Sidechain edits in a nanobody against a Thermoprotei peptidase A2 domain

The target is the peptidase A2 domain-containing protein from a Thermoprotei archaeon: MKILYKRNMPIVRIRVKGLKGEKEYEAYLDTGASKCLVPEKDAEEIGLPYAGDMEIITGTGKDYIKLYKAIVKFLNKEYTILIFGKNLPEQAAIKAIVGRDILDNYKICFNGKAKEIEISELH

The starting binder is this nanobody, numbered sequentially rather than by an antibody scheme: QVQLQESGGGLVQAGGSLRLSCAVSGISSSDTIMYWYRQAPGKQRELVAIIGNKDFTMYADSAKGRFTISRDNTKNTVYLQMDNLKPEDTAVYYCNANWNGDRYWGQGTQVTVSS

The two are predicted to dock like this:
Amino acid sequence: MKILYKRNMPIVRIRVKGLKGEKEYEAYLDTGASKCLVPEKDAEEIGLPYAGDMEIITGTGKDYIKLYKAIVKFLNKEYTILIFGKNLPEQAAIKAIVGRDILDNYKICFNGKAKEIEISELH
Amino acid sequence: QVQLQESGGGLVQAGGSLRLSCAVSGISSSDTIMYWYRQAPGKQRELVAIIGNKDFTMYADSAKGRFTISRDNTKNTVYLQMDNLKPEDTAVYYCNANWNGDRYWGQGTQVTVSS
């Protein structure tokens, strides 16, 4: 499967479903992230169950990020996973991230010259 | 061909319990997200419970603390244990699978809770 870049970035549309609703995102594919991420305010709005905090290490020391249970639709498949909830700055170019929790199910080639992603499911 | 068949519904007094079953064929229930929905007369169908990969579970507020979704992979069957039933739980209960981009529904099983 081939997917064109959006705004010169490897972006894929995802749907995140909770108990009270769902939201669609243009999400950045981030191999540096262990988990998907959506804004904390959105997680609460669509009723993603809170699943605790995770300790993270930042450049300024220890911090905590909230975890939520979610159903994430990616490339016509649904995943039940724990995702990060974190509010991003208003001016951020992207609001959502797809992490290795989903990406590890796929063989992915980033073709920067053609501005496209070649992606195939691992079985 | 994917098929879902619900069973275990019936008439029960308030405070009682029922266990619903959803027999799954044509796919492995462990490879998909399985849902229980219900629809009361004159109301829209509503989500009750979800079981995903590795027995990840979610419950609607109306079900929390009273209902338990579970799965027996050896029987390819999903269960909804319903305890402390209330008249407002009266509905047709449907199991649903989302597999390979398609949704599959069972025929439904009637649950009636008398006061």

No experimental measurements are involved, so every structure and binding effect here is a computational prediction.

The first mutant combines S28T and N98K. The binder's S28, in CDR1, has no steady contact with the target, while its N98, in CDR3, packs against and hydrogen-bonds to the target's E78. Is this mutant a weaker or stronger partner than the starting design? Apparently neither, as predicted binding is about the same. T28 still makes no steady contact. K98 packs against E78 and forms a salt bridge with it, but the binder's Y35 loses its hydrogen bond to that glutamate and the binder's R103 loses its salt bridge. The lysine seems to displace existing partners, which may cancel its benefit. The starting design remains the running best.

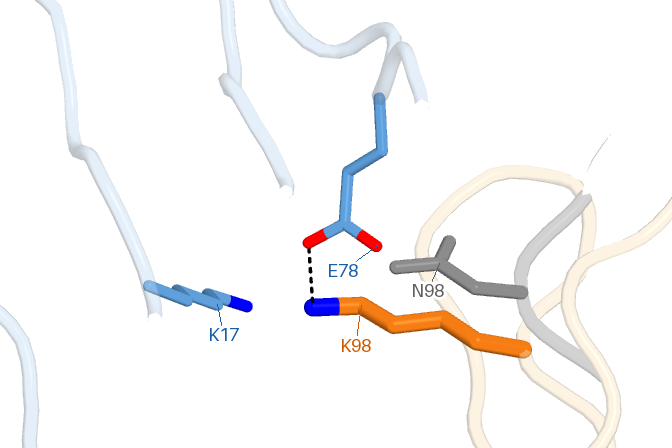
N98K near the target's K17 and E78, with the old side chain in gray, the new one in orange and target residues in blue. The close-ups each come from a single predicted structure, whose polar contacts are dashed; the text follows the consensus of the predictions, so the two can differ.

The next edit is G101N in CDR3, where the glycine only grazes the target's loop residue N76. Should we expect it to boost binding? No, the prediction is for little change. N101 packs against N76 and hydrogen-bonds to the target's K73. Polar groups can bond to water just as readily, so these new contacts may bring little net gain. The edit is not kept.

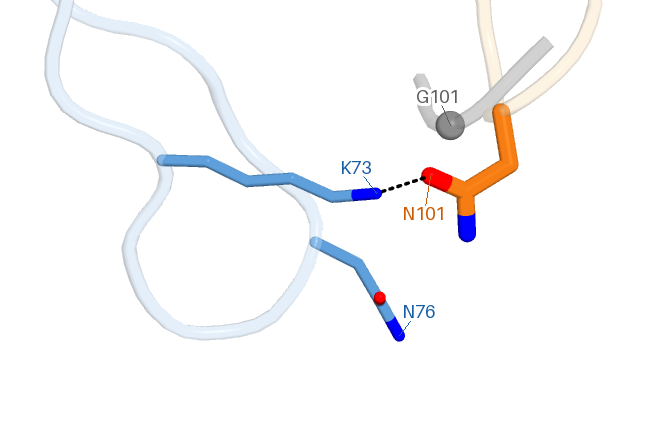
G101N with the target's K73 and N76.

Now take G52I in CDR2 together with Y59W. G52 lies lightly against the target's T80, and Y59 just brushes the target's L19. Is this mutant going to bind worse? Yes, it is predicted to be far worse. It has no reliable binding pose, so its contacts cannot be read. Both edits add bulk, and a branched isoleucine may not fit where glycine sits beside the target's strand, but neither edit can be blamed alone. Both are dropped.

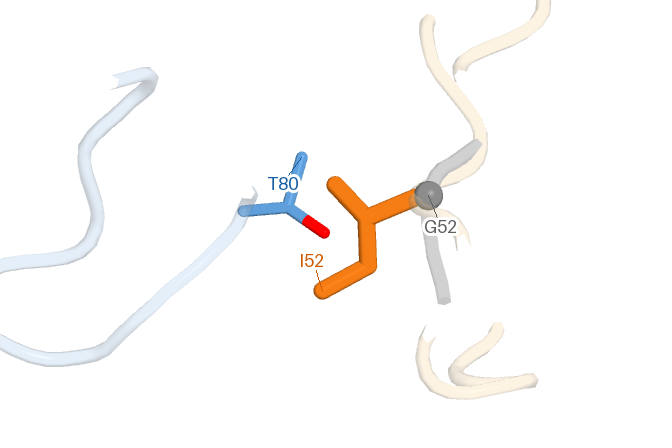
G52I near the target's T80, with the mutant laid onto the earlier design's pose.

F56Y adds a hydroxyl to a CDR2 ring that packs against the target's K69, T80 and I81. Might this mutant be expected to bind more poorly? Yes, much poorer binding is expected. The model no longer places the binder with any certainty. A plausible reading is that the ring occupies a snug, largely nonpolar site, where a hydroxyl finds either no room or no partner. F56 stays.

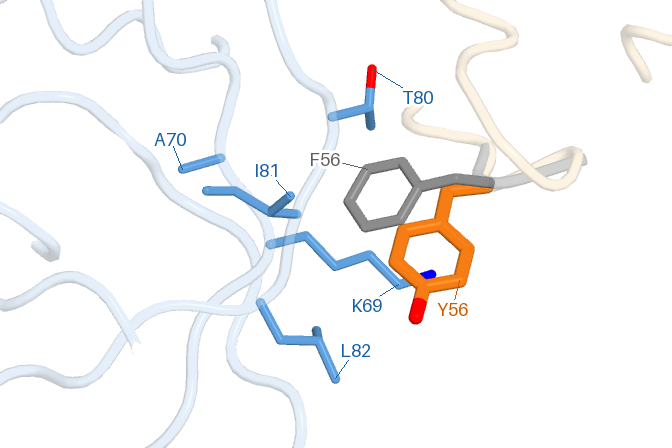
F56Y among the target's K69, A70, T80, I81 and L82.

M34V changes a CDR1 residue that has no steady contact with the target. Which direction does binding move? Upward, according to the prediction. V34 makes no steady contact either, but the binder's Y35 now packs against the target's K17, and the backbone of its G101 hydrogen-bonds to the backbone of the target's N76. Position 34 usually points into a nanobody's core, so the smaller side chain may act indirectly by letting nearby loops settle differently. This mutant becomes the running best.

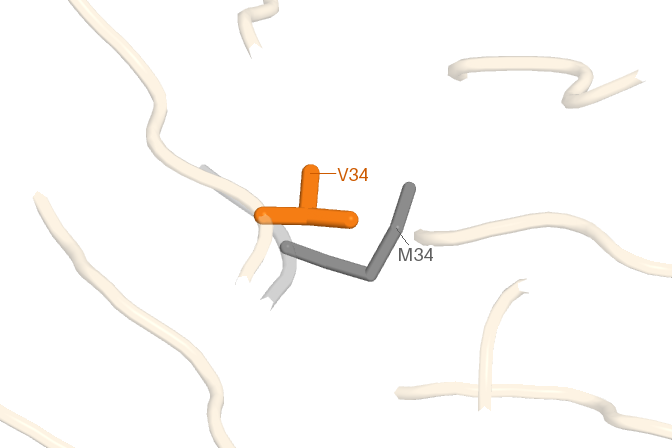
M34V, with no target residue close enough to be drawn.

On that background come F56D and Y59R. The binder's F56 rests against the target's K69, T80 and I81, and its Y59 has only a glancing contact with L19. Is binding increased, decreased or unchanged? Decreased, and the predicted drop is large. D56 hydrogen-bonds to T80 but gives up the ring's packing, while R59 hardly reaches L19. Losing the nonpolar ring is the likelier cause, given how sensitive position 56 is to tyrosine, although the arginine may contribute. Neither edit is kept.

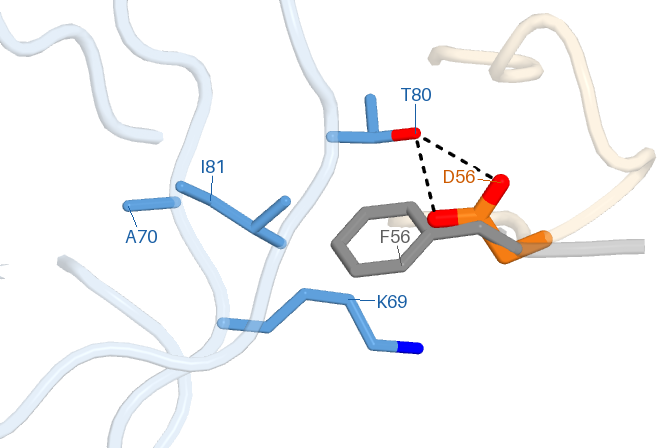
F56D with the target's K69, A70, T80 and I81.

The pair I33Y and Y35V alters CDR1. I33 lies along the target's strand residues E78, Y79 and T80, and Y35 packs against K17 and I71 while hydrogen-bonding to E78. Does this make a weaker or stronger partner? Far weaker, the prediction suggests. No dependable pose emerges. Tyrosine may crowd the strand at position 33, and valine at position 35 has neither the reach nor the hydroxyl of the residue it replaces. Either could account for the loss, and both are discarded.

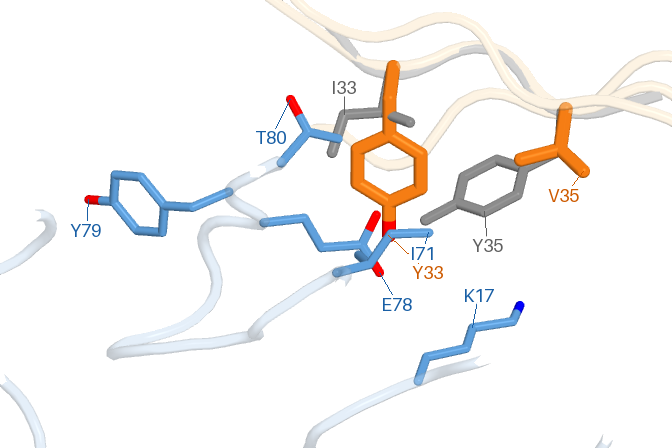
I33Y and Y35V near the target's K17, I71, E78, Y79 and T80, with the mutant laid onto the earlier design's pose.

Another mutant carries N53H, F56P and M58K in CDR2, plus G101L in CDR3. In the running best, N53 skims the target's T80, F56 packs against K69, T80 and I81, and M58 covers L19, P49, K69 and I71. G101 makes the backbone hydrogen bond to N76. Should we expect a boost? No, expect a steep decline. The complex cannot be modelled with confidence. Proline removes the aromatic ring and constrains the backbone, while lysine brings a charge to a mostly nonpolar patch beside the target's own K69. These are reasonable suspects, but the four effects cannot be separated. The running best stands.

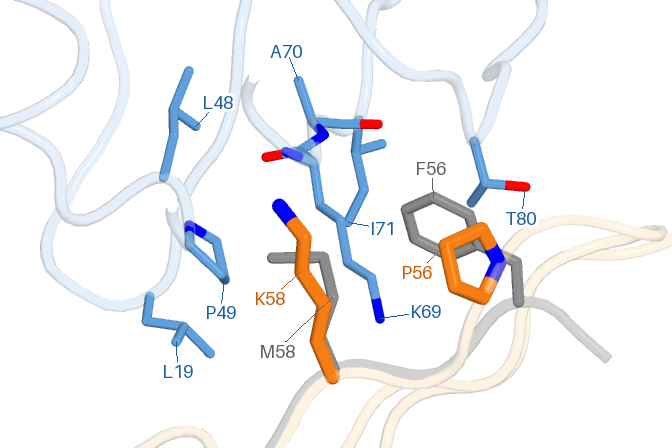
M58K and F56P near the target's L19, P49, K69, I71 and T80, with the mutant laid onto the earlier design's pose.

N98R returns to the CDR3 asparagine that packs against and hydrogen-bonds to the target's E78. Is this mutant going to bind worse? Yes, worse binding is predicted. R98 keeps the packing and forms a salt bridge with E78, but it also lies close to the target's positively charged K17. Elsewhere, the binder's I33 loses its packing on Y79, and its Y35 loses its packing on K17. As in the lysine mutant, the salt bridge comes with losses nearby, and arginine's greater bulk and closeness to K17 may tip the balance. N98 stays.

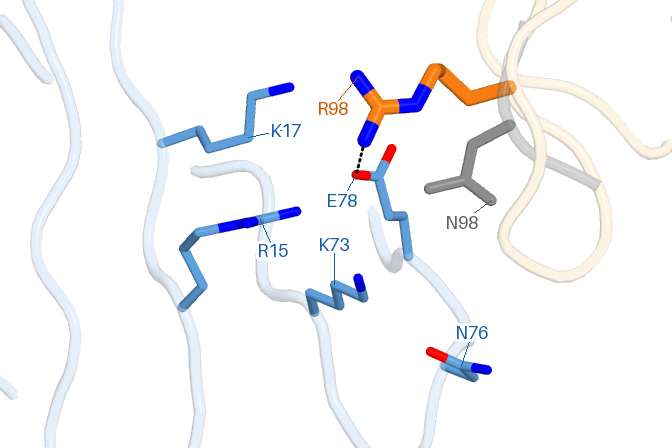
N98R with the target's R15, K17, K73, N76 and E78.

I50M changes the CDR2 residue that packs against the target's I71. Might it be expected to bind more poorly? Yes, the computed loss is large. M50 still packs against I71, and the binder's Y35 loses its contact with K17. That modest difference does not explain so large a drop, though a longer, unbranched side chain may fit this space badly. The edit is rejected.

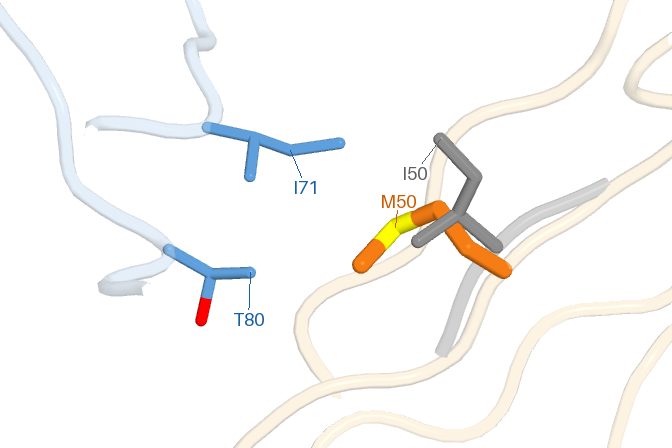
I50M beside the target's I71 and T80.

T57V swaps a hydroxyl for a methyl group at a CDR2 residue that forms a backbone hydrogen bond with the target's K69. Which way does binding move? Nowhere much, as the prediction stays about flat. V57 keeps that bond, which evidently does not need the threonine hydroxyl. The running best is unchanged.

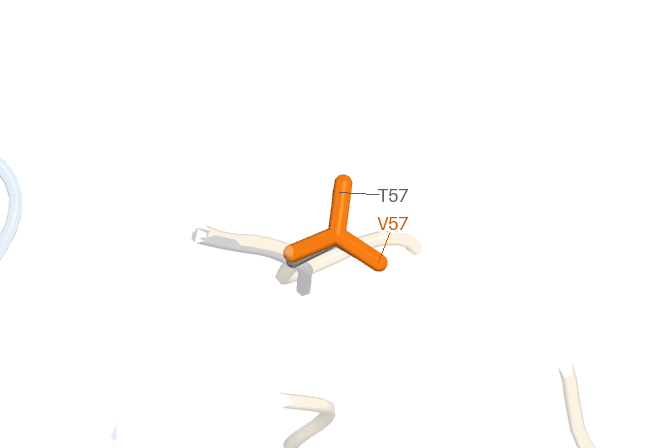
T57V, with no target residue near enough to be drawn.

Next, I50Y is paired with F56Y. The binder's I50 meets the target's I71, and its F56 meets K69, T80 and I81. Does binding increase, decrease or stay unchanged? It is predicted to decrease sharply. The binder has no trustworthy pose. F56Y alone has the same effect on the starting design, so this result says little about tyrosine at position 50, except that it offers no rescue. Both edits are dropped.

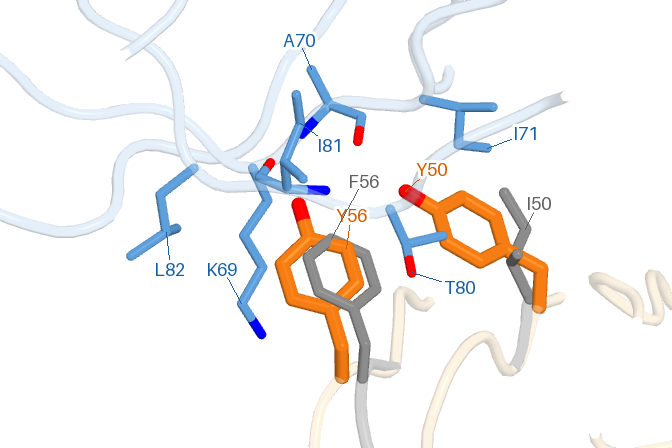
F56Y and I50Y near the target's K69, I71, T80 and I81, with the mutant laid onto the earlier design's pose.

I50V and K54G both fall in CDR2. I50 packs against the target's I71, whereas K54 has no steady contact. Is this mutant a weaker or stronger partner? Stronger, the model indicates. V50 keeps the packing on I71, and G54 makes no steady contact, so the contacts leave the gain unexplained. A compact, branched side chain may suit position 50, consistent with the poor showing of methionine, or glycine may ease the CDR2 turn. The credit belongs to the pair, and both edits join M34V in the new running best.

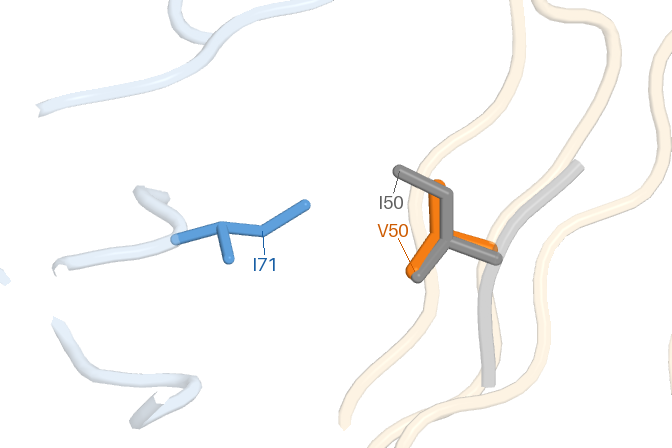
I50V against the target's I71.

Consider Y59H with R103K. Y59 only brushes the target's L19. R103, in CDR3, forms a salt bridge with the target's E78 but also sits near the like charge of K17. Should we expect better binding? No, expect about the same. H59 remains a marginal contact, and K103 has no steady contact at all. Losing an attraction and a repulsion together may roughly balance out. Neither edit is carried forward.

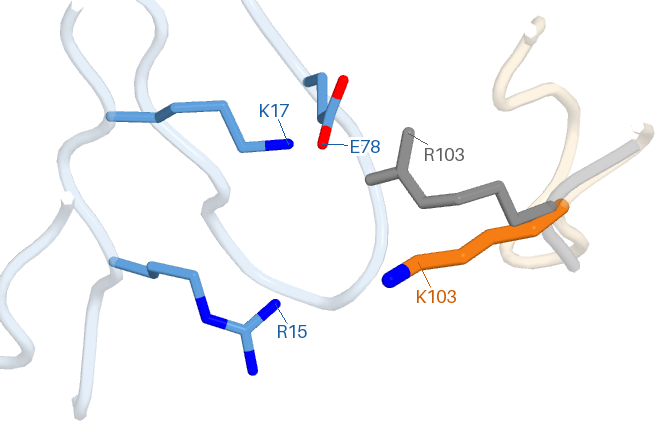
R103K with the target's R15, K17 and E78.

N100E puts a negative charge on a CDR3 residue that just grazes the target's N76. Is this mutant going to bind worse? No, it is predicted to bind about equally. E100 also just grazes N76 and gains no charged partner, which suggests a tolerant position at the rim. The running best stays as it is.

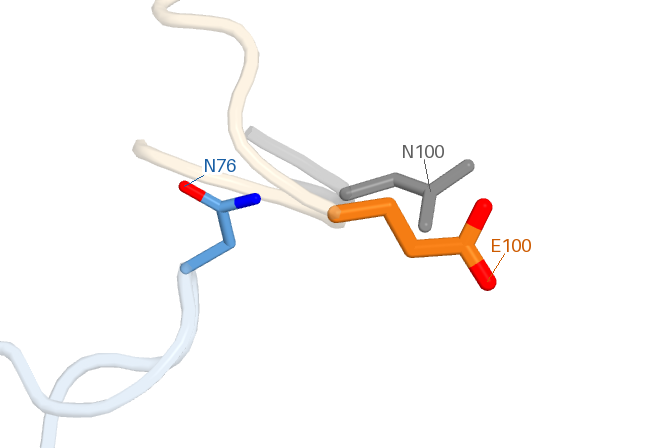
N100E near the target's N76.

Now combine Y59M with the CDR3 edits W99H, N100E and R103H. Y59 and N100 lightly touch the target's L19 and N76 respectively, W99 has no steady contact, and R103 pairs with E78 close to K17. Might this mutant be expected to bind more poorly? No, it is predicted to bind better. H103 hydrogen-bonds to E78 and, being mostly neutral, presumably avoids the repulsion from K17. M59 and E100 remain marginal, and H99 has no steady contact. The binder's M58 trades packing on the target's G18 for packing on A70, while its N98 loses the hydrogen bond to E78. R103H offers the most direct explanation, and N100E alone makes little difference, but no edit here is isolated as the cause. All four are kept.

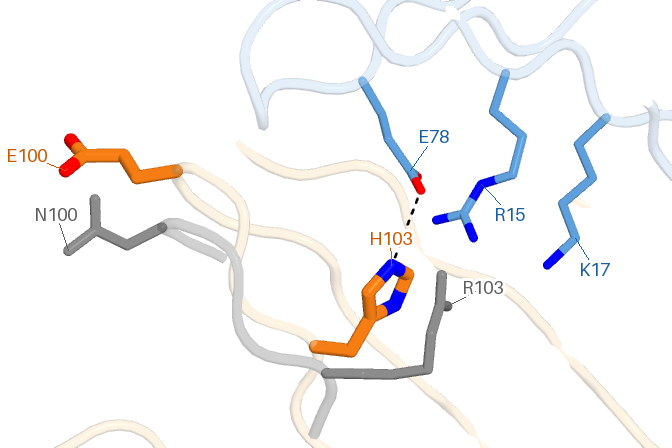
R103H and N100E, with the target's R15, K17 and E78.

That mutant is the best overall. It carries M34V, I50V, K54G, Y59M, W99H, N100E and R103H, has a confidently modelled interface, and is predicted to bind far better than the starting design.

Its sequence is: QVQLQESGGGLVQAGGSLRLSCAVSGISSSDTIVYWYRQAPGKQRELVAVIGNGDFTMMADSAKGRFTISRDNTKNTVYLQMDNLKPEDTAVYYCNANHEGDHYWGQGTQVTVSS

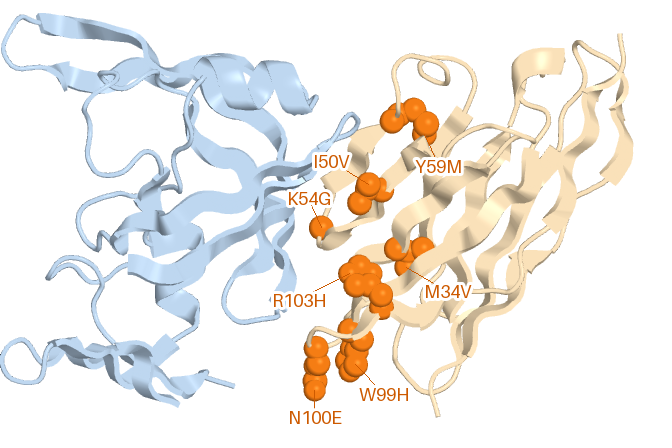
The final complex, with the target in pale blue, the binder in pale orange and side chains that differ from the start as orange spheres.

The predictions favor a binder that lays well-fitted nonpolar side chains across the target's strands. Phenylalanine at binder position 56 packs against K69, T80 and I81, and compact, branched V50 meets I71. M58 spans L19, P49 and K69 through I71, with the framework's L47 also on L19, while I33 lies along E78 through T80. Backbone hydrogen bonds join the binder's N53 to T80 and its T57 to K69, and position 57 accepts valine as well.

Around the target's E78 and K17, the predictions lean toward neutral polar side chains. The binder's Y35 and H103 hydrogen-bond to E78, N98 packs against it, and the framework's Y37 hydrogen-bonds to K17. Valine at position 34 helps without a steady contact of its own. The predictions argue against tyrosine at 56, methionine at 50 and arginine at 98. Less certainly, since these come with other edits, they also disfavor aspartate or proline at 56, added bulk at 33 or 52, a small residue at 35 and a positive charge at 58.